The target was a DUF4168 domain-containing protein from a Flavobacteriaceae bacterium.

Target sequence: MKYKFTFVNIAFIMLFSLSTLSAQNLTQNQDRPEVVANNELQILTNDLGLNSNQKRTLFRALVTREVSIRKSNLDENKATMVNDQKKANNTFNSQMIKTLNPEQYEDWKNELKN

Starting nanobody (VHH), numbered sequentially along the chain: QVQLQESGGGLVQAGGSLRLSCAASGNTLIDYTVGWYRQAPGKERELVASISILSYTDYADSVKGRFTISRDNAKNTVYLQMNSLKPEDTAVYYCAARDVTRGPPLGPNPSDYSYWGQGTQVTVSS

Modelled complex:
Amino acid sequence: MKYKFTFVNIAFIMLFSLSTLSAQNLTQNQDRPEVVANNELQILTNDLGLNSNQKRTLFRALVTREVSIRKSNLDENKATMVNDQKKANNTFNSQMIKTLNPEQYEDWKNELKN
Amino acid sequence: QVQLQESGGGLVQAGGSLRLSCAASGNTLIDYTVGWYRQAPGKERELVASISILSYTDYADSVKGRFTISRDNAKNTVYLQMNSLKPEDTAVYYCAARDVTRGPPLGPNPSDYSYWGQGTQVTVSS
């Protein structure tokens, strides 16, 4: 799969041509699990109004899910891979239920329907 | 909210090695990207190396292959192993920390890091 952040990285680098030092190295790290998790966290924060404690807790959960999914994709057995991904998603969903207040949780459920 | 203290600097001959430590207090570094910066006389502070919460590392081209950044979350400490030191590595070295929930650093800009140590002098003689 092509990097959907590749366009943003290229445009960002071109727009900041005067700042060419380590920016390309840091931008090239967009595929790291914590970067992916942070992008997802920003969406959840904007949609649900997460406070600082919720952001930190859910960030750790998002990183854990992303790492687990990547590990499962190394499995040669498709049934094992699918089961492990289901477990990772269920674990994350349990953390959302535990961390969100009832109003945030209803908002989150409504986003999933859309 | 995190406080950082560097140690391990000093005088060393060219070709020598030093190991810098960045010990944190007041909060754990587990959720922080940590960077090592250096500032030579008359120059701007420059990023030398960084390490993410999952221990992904990045290095300035000038130190790649000679310096190694690492973290030990149990000791709440980040290290910079500096080998094959050159006179041009002479600088004050600073560790800096950024909370990862603020997003990844966009580049080497020191303003992307919120917490800074006081610095430790490294002097490499010929």
């Amino acid at each position: 799969m092509k990097y959907k952040f590749t366009f943003v990285n290229i445009a960002f680098i071109m727009l900041f041509s005067l700042s060419t030092l380590s920016a390309q190295n840091l931008t090239q790290n967009q595929d790291r699990p914590e970067v992916v998790a942070n992008n997802e966290l920003q969406i959840l924060t904007n949609d649900l109004g997460l406070n600082s404690n919720q952001k930190r807790t859910l960030f750790r959960a998002l990183v854990t899910r992303e790492v687990s999914i990547r590990k499962s994709n190394l499995d040669e057995n498709k049934a094992t891979m699918v089961n492990d991904q289901k477990k990772a998603n269920n674990t994350f969903n349990s953390q959302m239920i535990k961390t969100l207040n009832p109003e945030q949780y209803e908002d989150w459920k409504n986003e999933l329907k859309n | 909210q995190v406080q950082l203290q560097e140690s391990g600097g000093g005088l060393v001959q060219a070709g020598g090695s030093l190991r810098l430590s960045c010990a944190a207090s007041g909060n754990t570094l587990i959720d922080y990207t940590v960077g090592w910066y250096r500032q030579a006389p008359g120059k701007e502070r420059e990023l030398v190396a960084s390490i993410s919460i999952l221990s992904y590392t990045d290095y300035a081209d000038s130190v790649k292959g000679r310096f190694t950044i690492s973290r030990d979350n149990a000791k709440n400490t980040v290290y910079l192993q500096m080998n094959s030191l050159k006179p041009e590595d002479t600088a004050v070295y600073y560790c800096a920390a950024r909370d990862v929930t603020r997003g990844p650093p966009l580049g080497p800009n020191p303003s992307d890091y919120s917490y800074w140590g006081q610095g430790t002098q490294v002097t490499v003689s010929s």

All structures and outcomes were computed, with variants judged by interface scores and none measured experimentally.

## Variant 1: T101I

Binder T101, in CDR3, packed against target L41 and F59. With isoleucine there, the modelled interface improved, and T101I became the incumbent. In a shifted pose, I101 kept both contacts and added target K55 and R56. The larger, nonpolar side chain probably suited the leucine, the aromatic ring and the aliphatic stems of the basic residues.

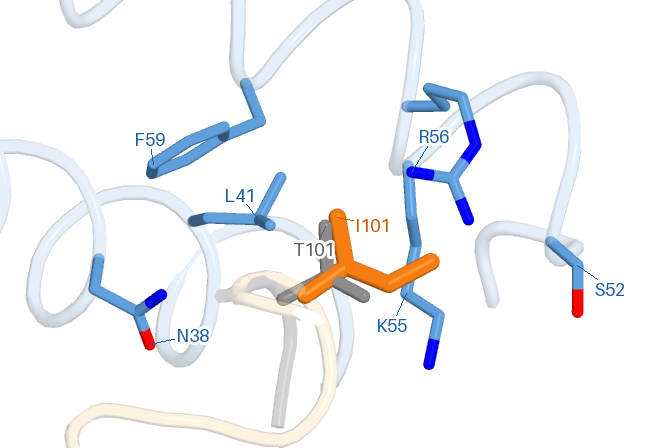
T101I near target L41, K55, R56 and F59, with the old side chain gray, the new one orange and target residues blue. In every panel, a dashed line is a polar contact in that particular model; some don't hold up in repeat predictions, and the text doesn't count them.

## Variant 2: I101E

Glutamate replaced binder I101, which lay against target L41, K55, R56 and F59. Predicted binding was greatly reduced. E101 formed a salt bridge with R56 but lost the packing, and binder V100 lost its backbone hydrogen bond to target N38. The ion pair and two new backbone hydrogen bonds from CDR2 apparently could not compensate for the missing nonpolar contact.

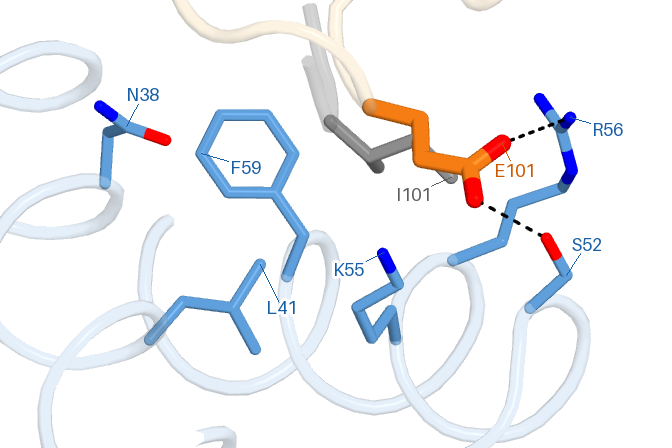
I101E beside target L41, K55, R56 and F59.

## Variant 3: D99S

In CDR3, binder D99 formed a salt bridge with target R56. The serine variant was far inferior by the score. It could not be placed reliably on the target, suggesting that the charge pairing helped anchor the loop.

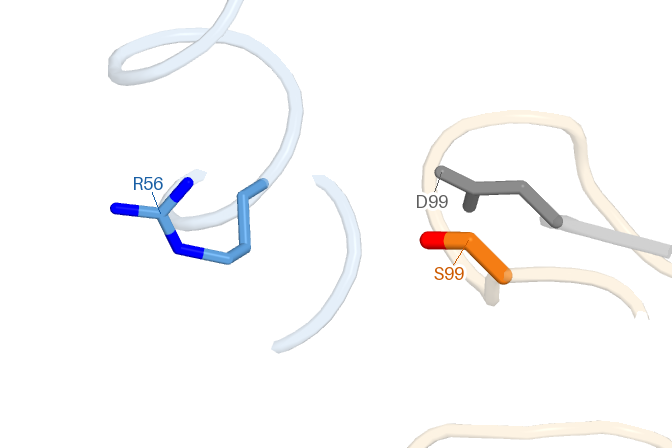
D99S shown with target R56.

## Variant 4: I53R

Binder I53, in CDR2, rested on target E34 and F59. With arginine, the variant was predicted to bind much more weakly. No dependable binding mode emerged. Although E34 offered an opposite charge, a long, charged side chain was probably unsuited to packing against F59.

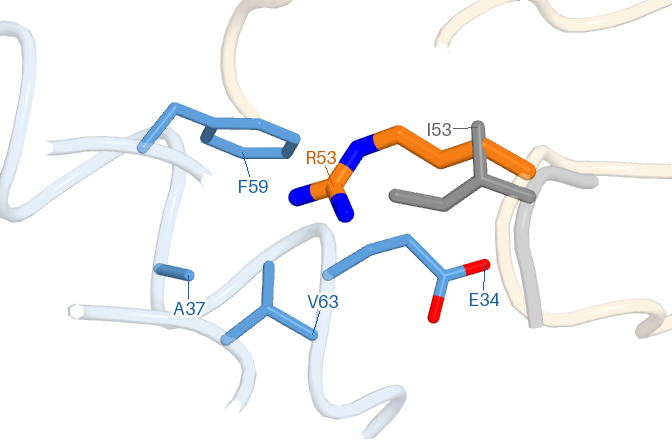
I53R laid onto the earlier pose, near target E34 and F59.

## Variant 5: D99E

This replacement lengthened binder D99, the salt-bridge partner of target R56, by one methylene group. The modelled interface deteriorated. E99 still paired with R56, but binder D31 in CDR1 no longer did. The shorter aspartate may have allowed both acids to share that arginine.

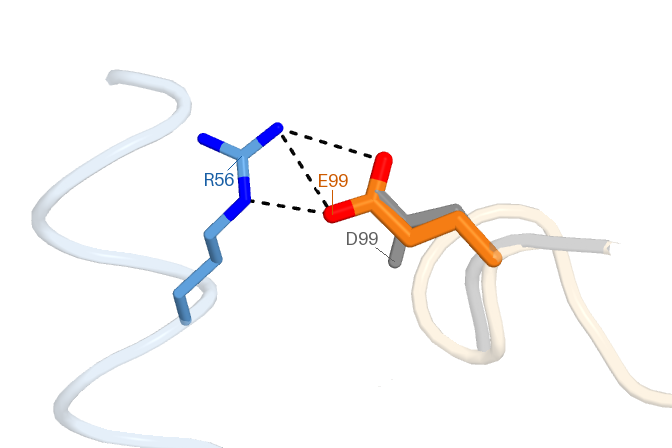
D99E next to target R56.

## Variant 6: D58W

Tryptophan replaced binder D58, a CDR2 residue paired by charge with target R32. Predicted binding fell sharply. The pose moved, and W58 only grazed target Q28. The bulky ring seemingly offered little in exchange for the salt bridge.

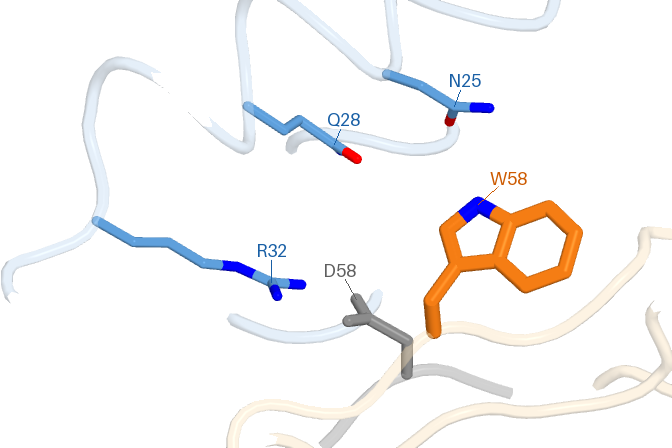
D58W with target N25, Q28 and R32.

## Variant 7: Y56N

Binder Y56, in CDR2, packed against target R32 and P33. Asparagine gave a variant far inferior to the incumbent by the score. N56 kept R32 and hydrogen-bonded to target E34, which binder S52 now also packed against, but it lost P33. A broad ring covering both arginine and proline was probably worth more than these gains.

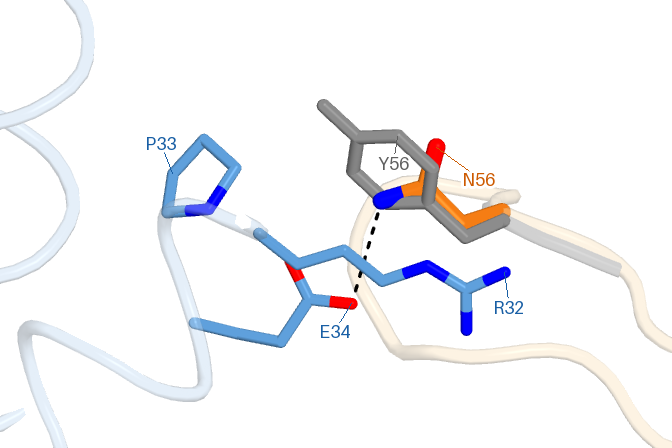
Y56N near target R32, P33 and E34.

## Variant 8: Y56H

Histidine put a smaller ring in place of binder Y56, over target R32 and P33. Predicted binding was reduced. H56 contacted only R32, the pose changed, and binder D58 lost its salt bridge to R32. As with asparagine, the side chain may have been too small to cover the proline.

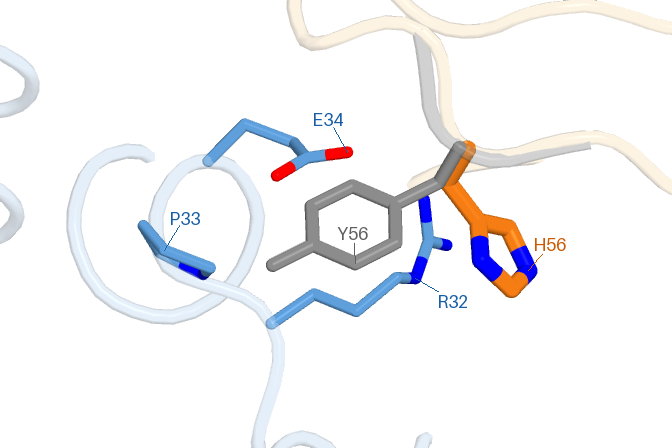
Y56H alongside target R32, P33 and E34.

## Variant 9: L54V

In CDR2, binder L54 touched target P33, E34 and V63. With valine, the modelled interface deteriorated markedly. V54 retained only V63, probably for lack of reach. The binder moved, gaining contacts with target R60 and S52, but binder S52 and I53 lost their contacts with E34, and binder D58 its salt bridge to target R32.

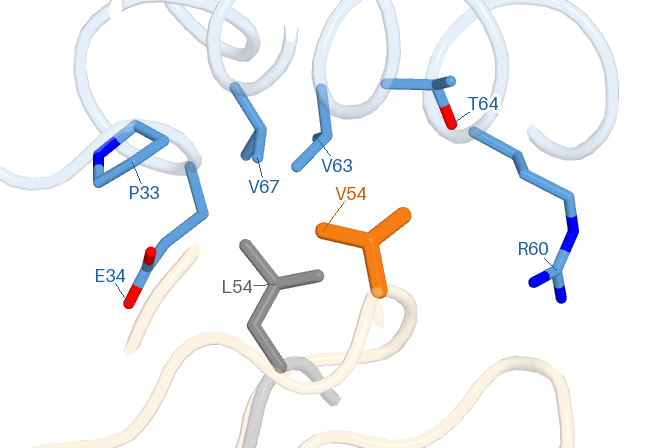
L54V among target P33, E34, R60 and V63.

## Variant 10: L54F

Phenylalanine was substituted for binder L54, which bridged target P33, E34 and V63. This variant was predicted to bind far more weakly. In an altered pose, F54 lay against target R60 and V63, while binder I53 lost target E34 and binder V100 its backbone hydrogen bond to target N38. The site appeared to require a particular shape as well as hydrophobicity.

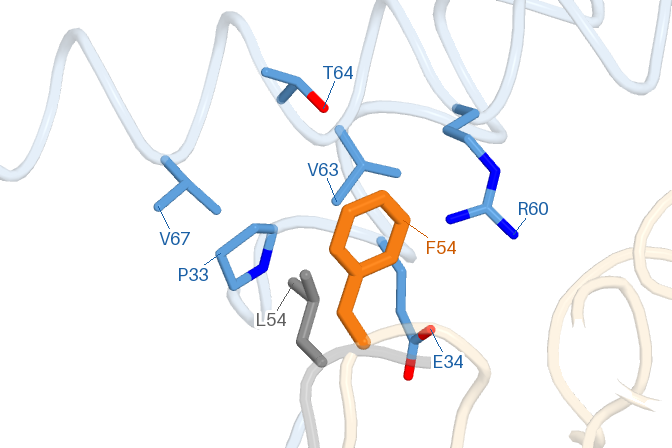
L54F among target P33, E34, R60 and V63.

## Variant 11: P105Y

Binder P105, in CDR3, only brushed target Q28. Tyrosine left predicted binding essentially unchanged, and the incumbent was retained. The pose shifted, but Y105 found no consistent partner, so the ring probably added no useful contact.

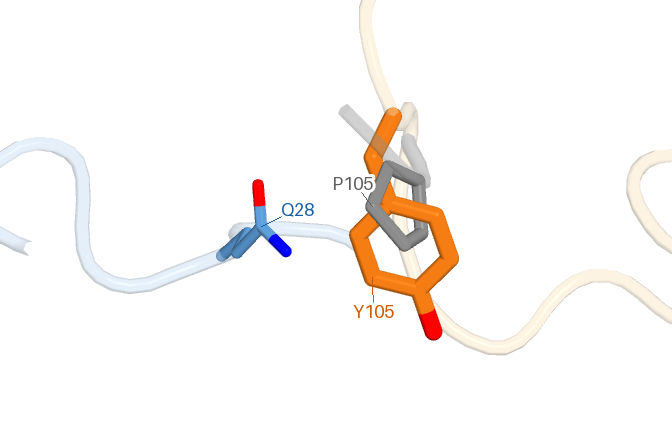
P105Y near target Q28, with the old binder laid onto the new pose.

## Variant 12: G103H

Histidine replaced binder G103, a CDR3 residue in marginal contact with target N38. The score was about level, and the replacement was not kept. H103 likewise only grazed N38. A change of pose brought binder L47 and D58 against target L26 and let binder S50 hydrogen-bond to target Q28, without evident net benefit.

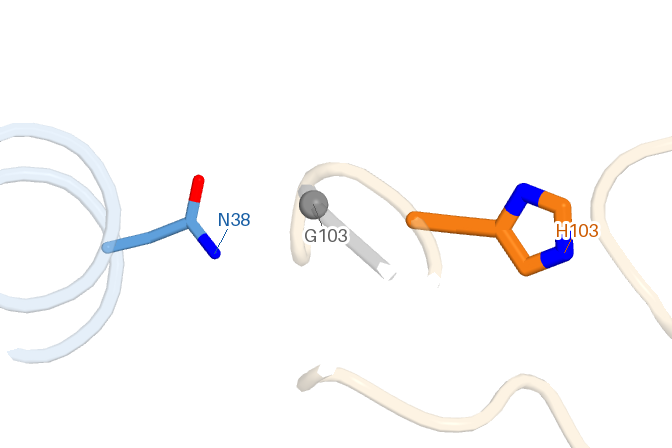
G103H beside target N38.

## Variant 13: G107S

Binder G107, in CDR3, had no persistent contact with the target. With serine, predicted binding was strongly reduced. S107 also made none, but the binder moved. Despite new packing by binder I101 and P105, the salt bridge from binder D31 to target R56 and the backbone hydrogen bond from binder V100 to target N38 were lost. The effect was presumably indirect, perhaps because glycine permitted a loop conformation that serine disfavored.

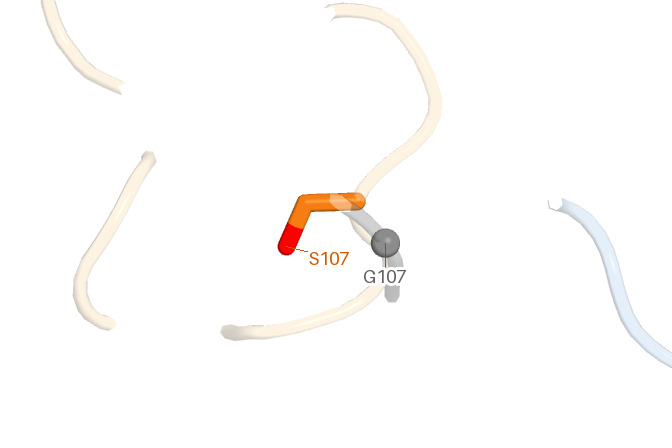
G107S with the old binder laid onto the new pose and no target residue close enough to draw.

## Variant 14: I101R

Arginine was introduced at binder I101, which packed on target L41, K55, R56 and F59. The variant was far inferior by the score and had no reliably modelled pose. The replacement probably sacrificed nonpolar packing while placing a positive charge beside two basic residues.

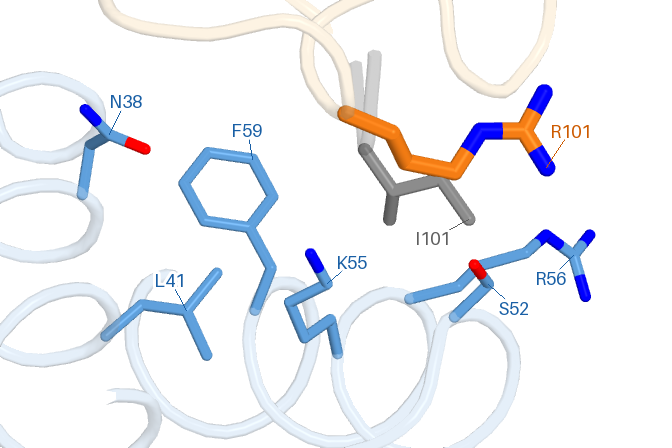
I101R with target L41, K55, R56 and F59.

## Variant 15: I53V

This replacement removed one carbon from binder I53, which contacted target E34 and F59. The modelled interface was about as good as before, and the incumbent stood. V53 kept both contacts, and binder I101 additionally touched target S52. Either branched, nonpolar residue seemed adequate here, unlike arginine.

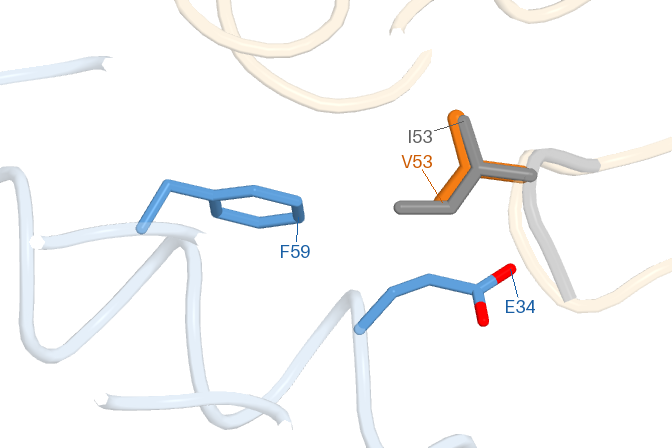
I53V near target E34 and F59, with the old binder laid onto the new pose.

## Variant 16: L54H

Histidine took the place of binder L54 against target P33, E34 and V63. Predicted binding dropped steeply, and no credible pose was obtained. Together with valine and phenylalanine, this polar ring suggested that the site favored both the shape and the nonpolar character of leucine.

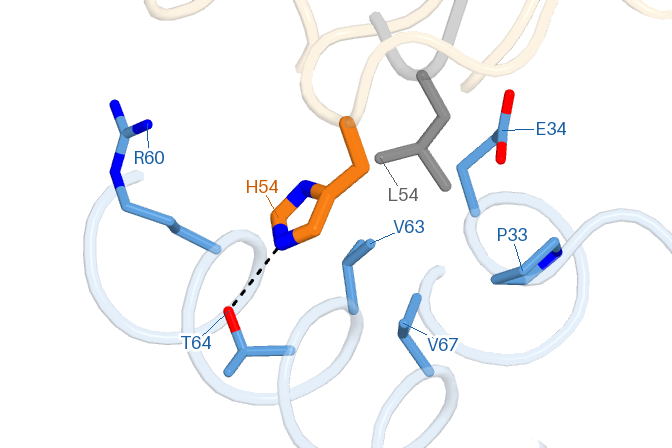
L54H among target P33, E34, R60 and V63.

## Variant 17: P108Y

Binder P108, in CDR3, made no lasting contact with the target. The tyrosine variant was predicted to bind more tightly and became the incumbent, carrying T101I with it. Y108 packed against target L26 and hydrogen-bonded to target N29. As the pose adjusted, binder D58 and L106 also engaged N29, and binder T57 regained a backbone hydrogen bond to target R32. Tyrosine probably extended the interface by supplying both a nonpolar face and a polar group.

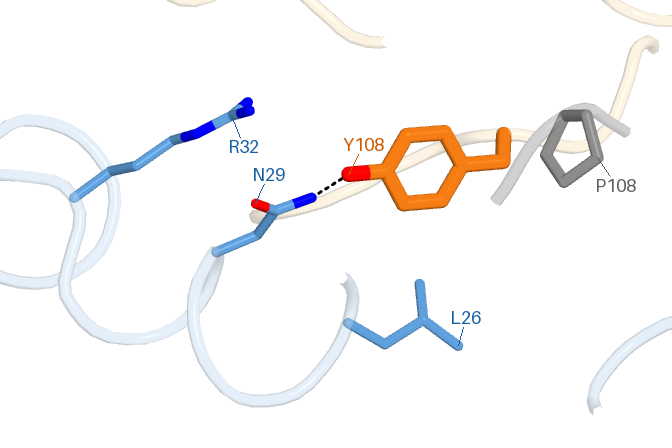
P108Y near target L26, N29 and R32.

## Variant 18: S55G

Glycine replaced binder S55, a CDR2 residue without a consistent target partner. Predicted binding was much the same, and the replacement was not adopted. G55 also stayed clear of the target, suggesting that the serine side chain contributed little.

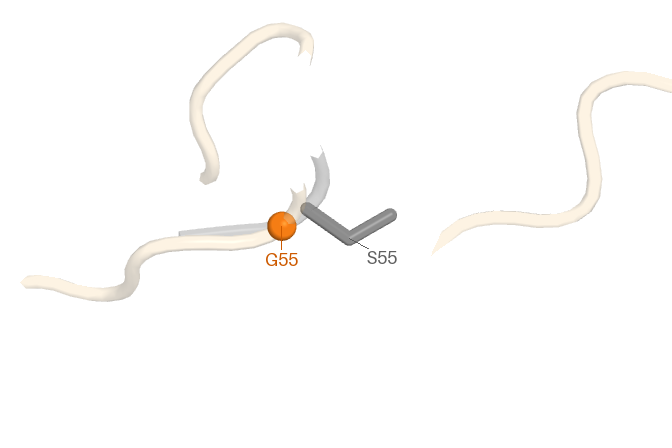
S55G, with no target residue close enough to draw.

## Variant 19: I101T

Binder I101, packed against target L41, K55, R56 and F59, was returned to threonine with Y108 in place. The modelled interface deteriorated greatly. In a shifted pose, T101 touched only K55 and R56, and hydrogen bonds from binder T57, D58 and V100 to target R32, N29 and N38, respectively, disappeared. The smaller, more polar residue apparently held the nonpolar patch less well.

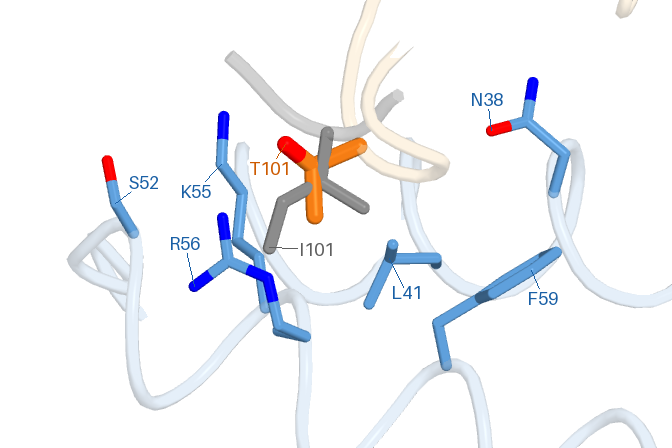
I101T beside target L41, K55, R56 and F59.

## Final design and target preferences

The best design was T101I+P108Y. It was far superior to the start by the score, although its predicted interface was only moderately confident.

Final sequence: QVQLQESGGGLVQAGGSLRLSCAASGNTLIDYTVGWYRQAPGKERELVASISILSYTDYADSVKGRFTISRDNAKNTVYLQMNSLKPEDTAVYYCAARDVIRGPPLGYNPSDYSYWGQGTQVTVSS

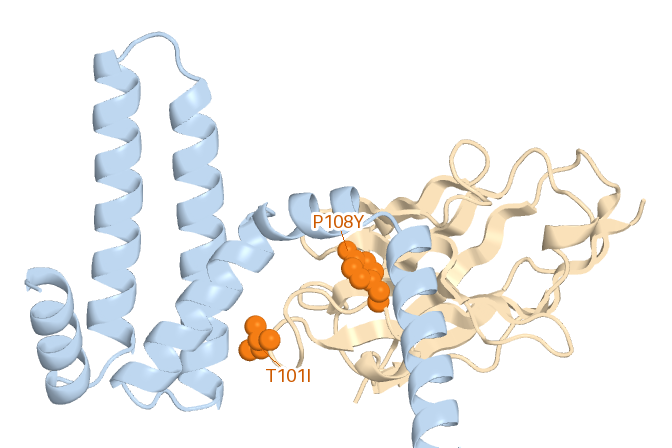
The final complex, with the target pale blue, the binder pale orange and side chains differing from the start as orange spheres.

The predictions favored nonpolar side chains of closely matched shape: isoleucine at binder position 101 against target L41 and F59, leucine at 54 against target P33, E34 and V63, and isoleucine or valine at 53. They favored tyrosine at binder position 56, over target R32 and P33, and at 108, against target L26 and N29. Aspartate was preferred at binder positions 58 and 99, opposite target R32 and R56, with binder D31, which was not varied, also pairing with target R56 and R60.

The predictions argued against charged or polar residues at binder position 101, arginine at 53, smaller or ring-bearing residues at 54, smaller residues at 56, removing either tested acid or lengthening D99, and serine in place of G107. The replacements at binder positions 55, 103 and 105 made little computed difference.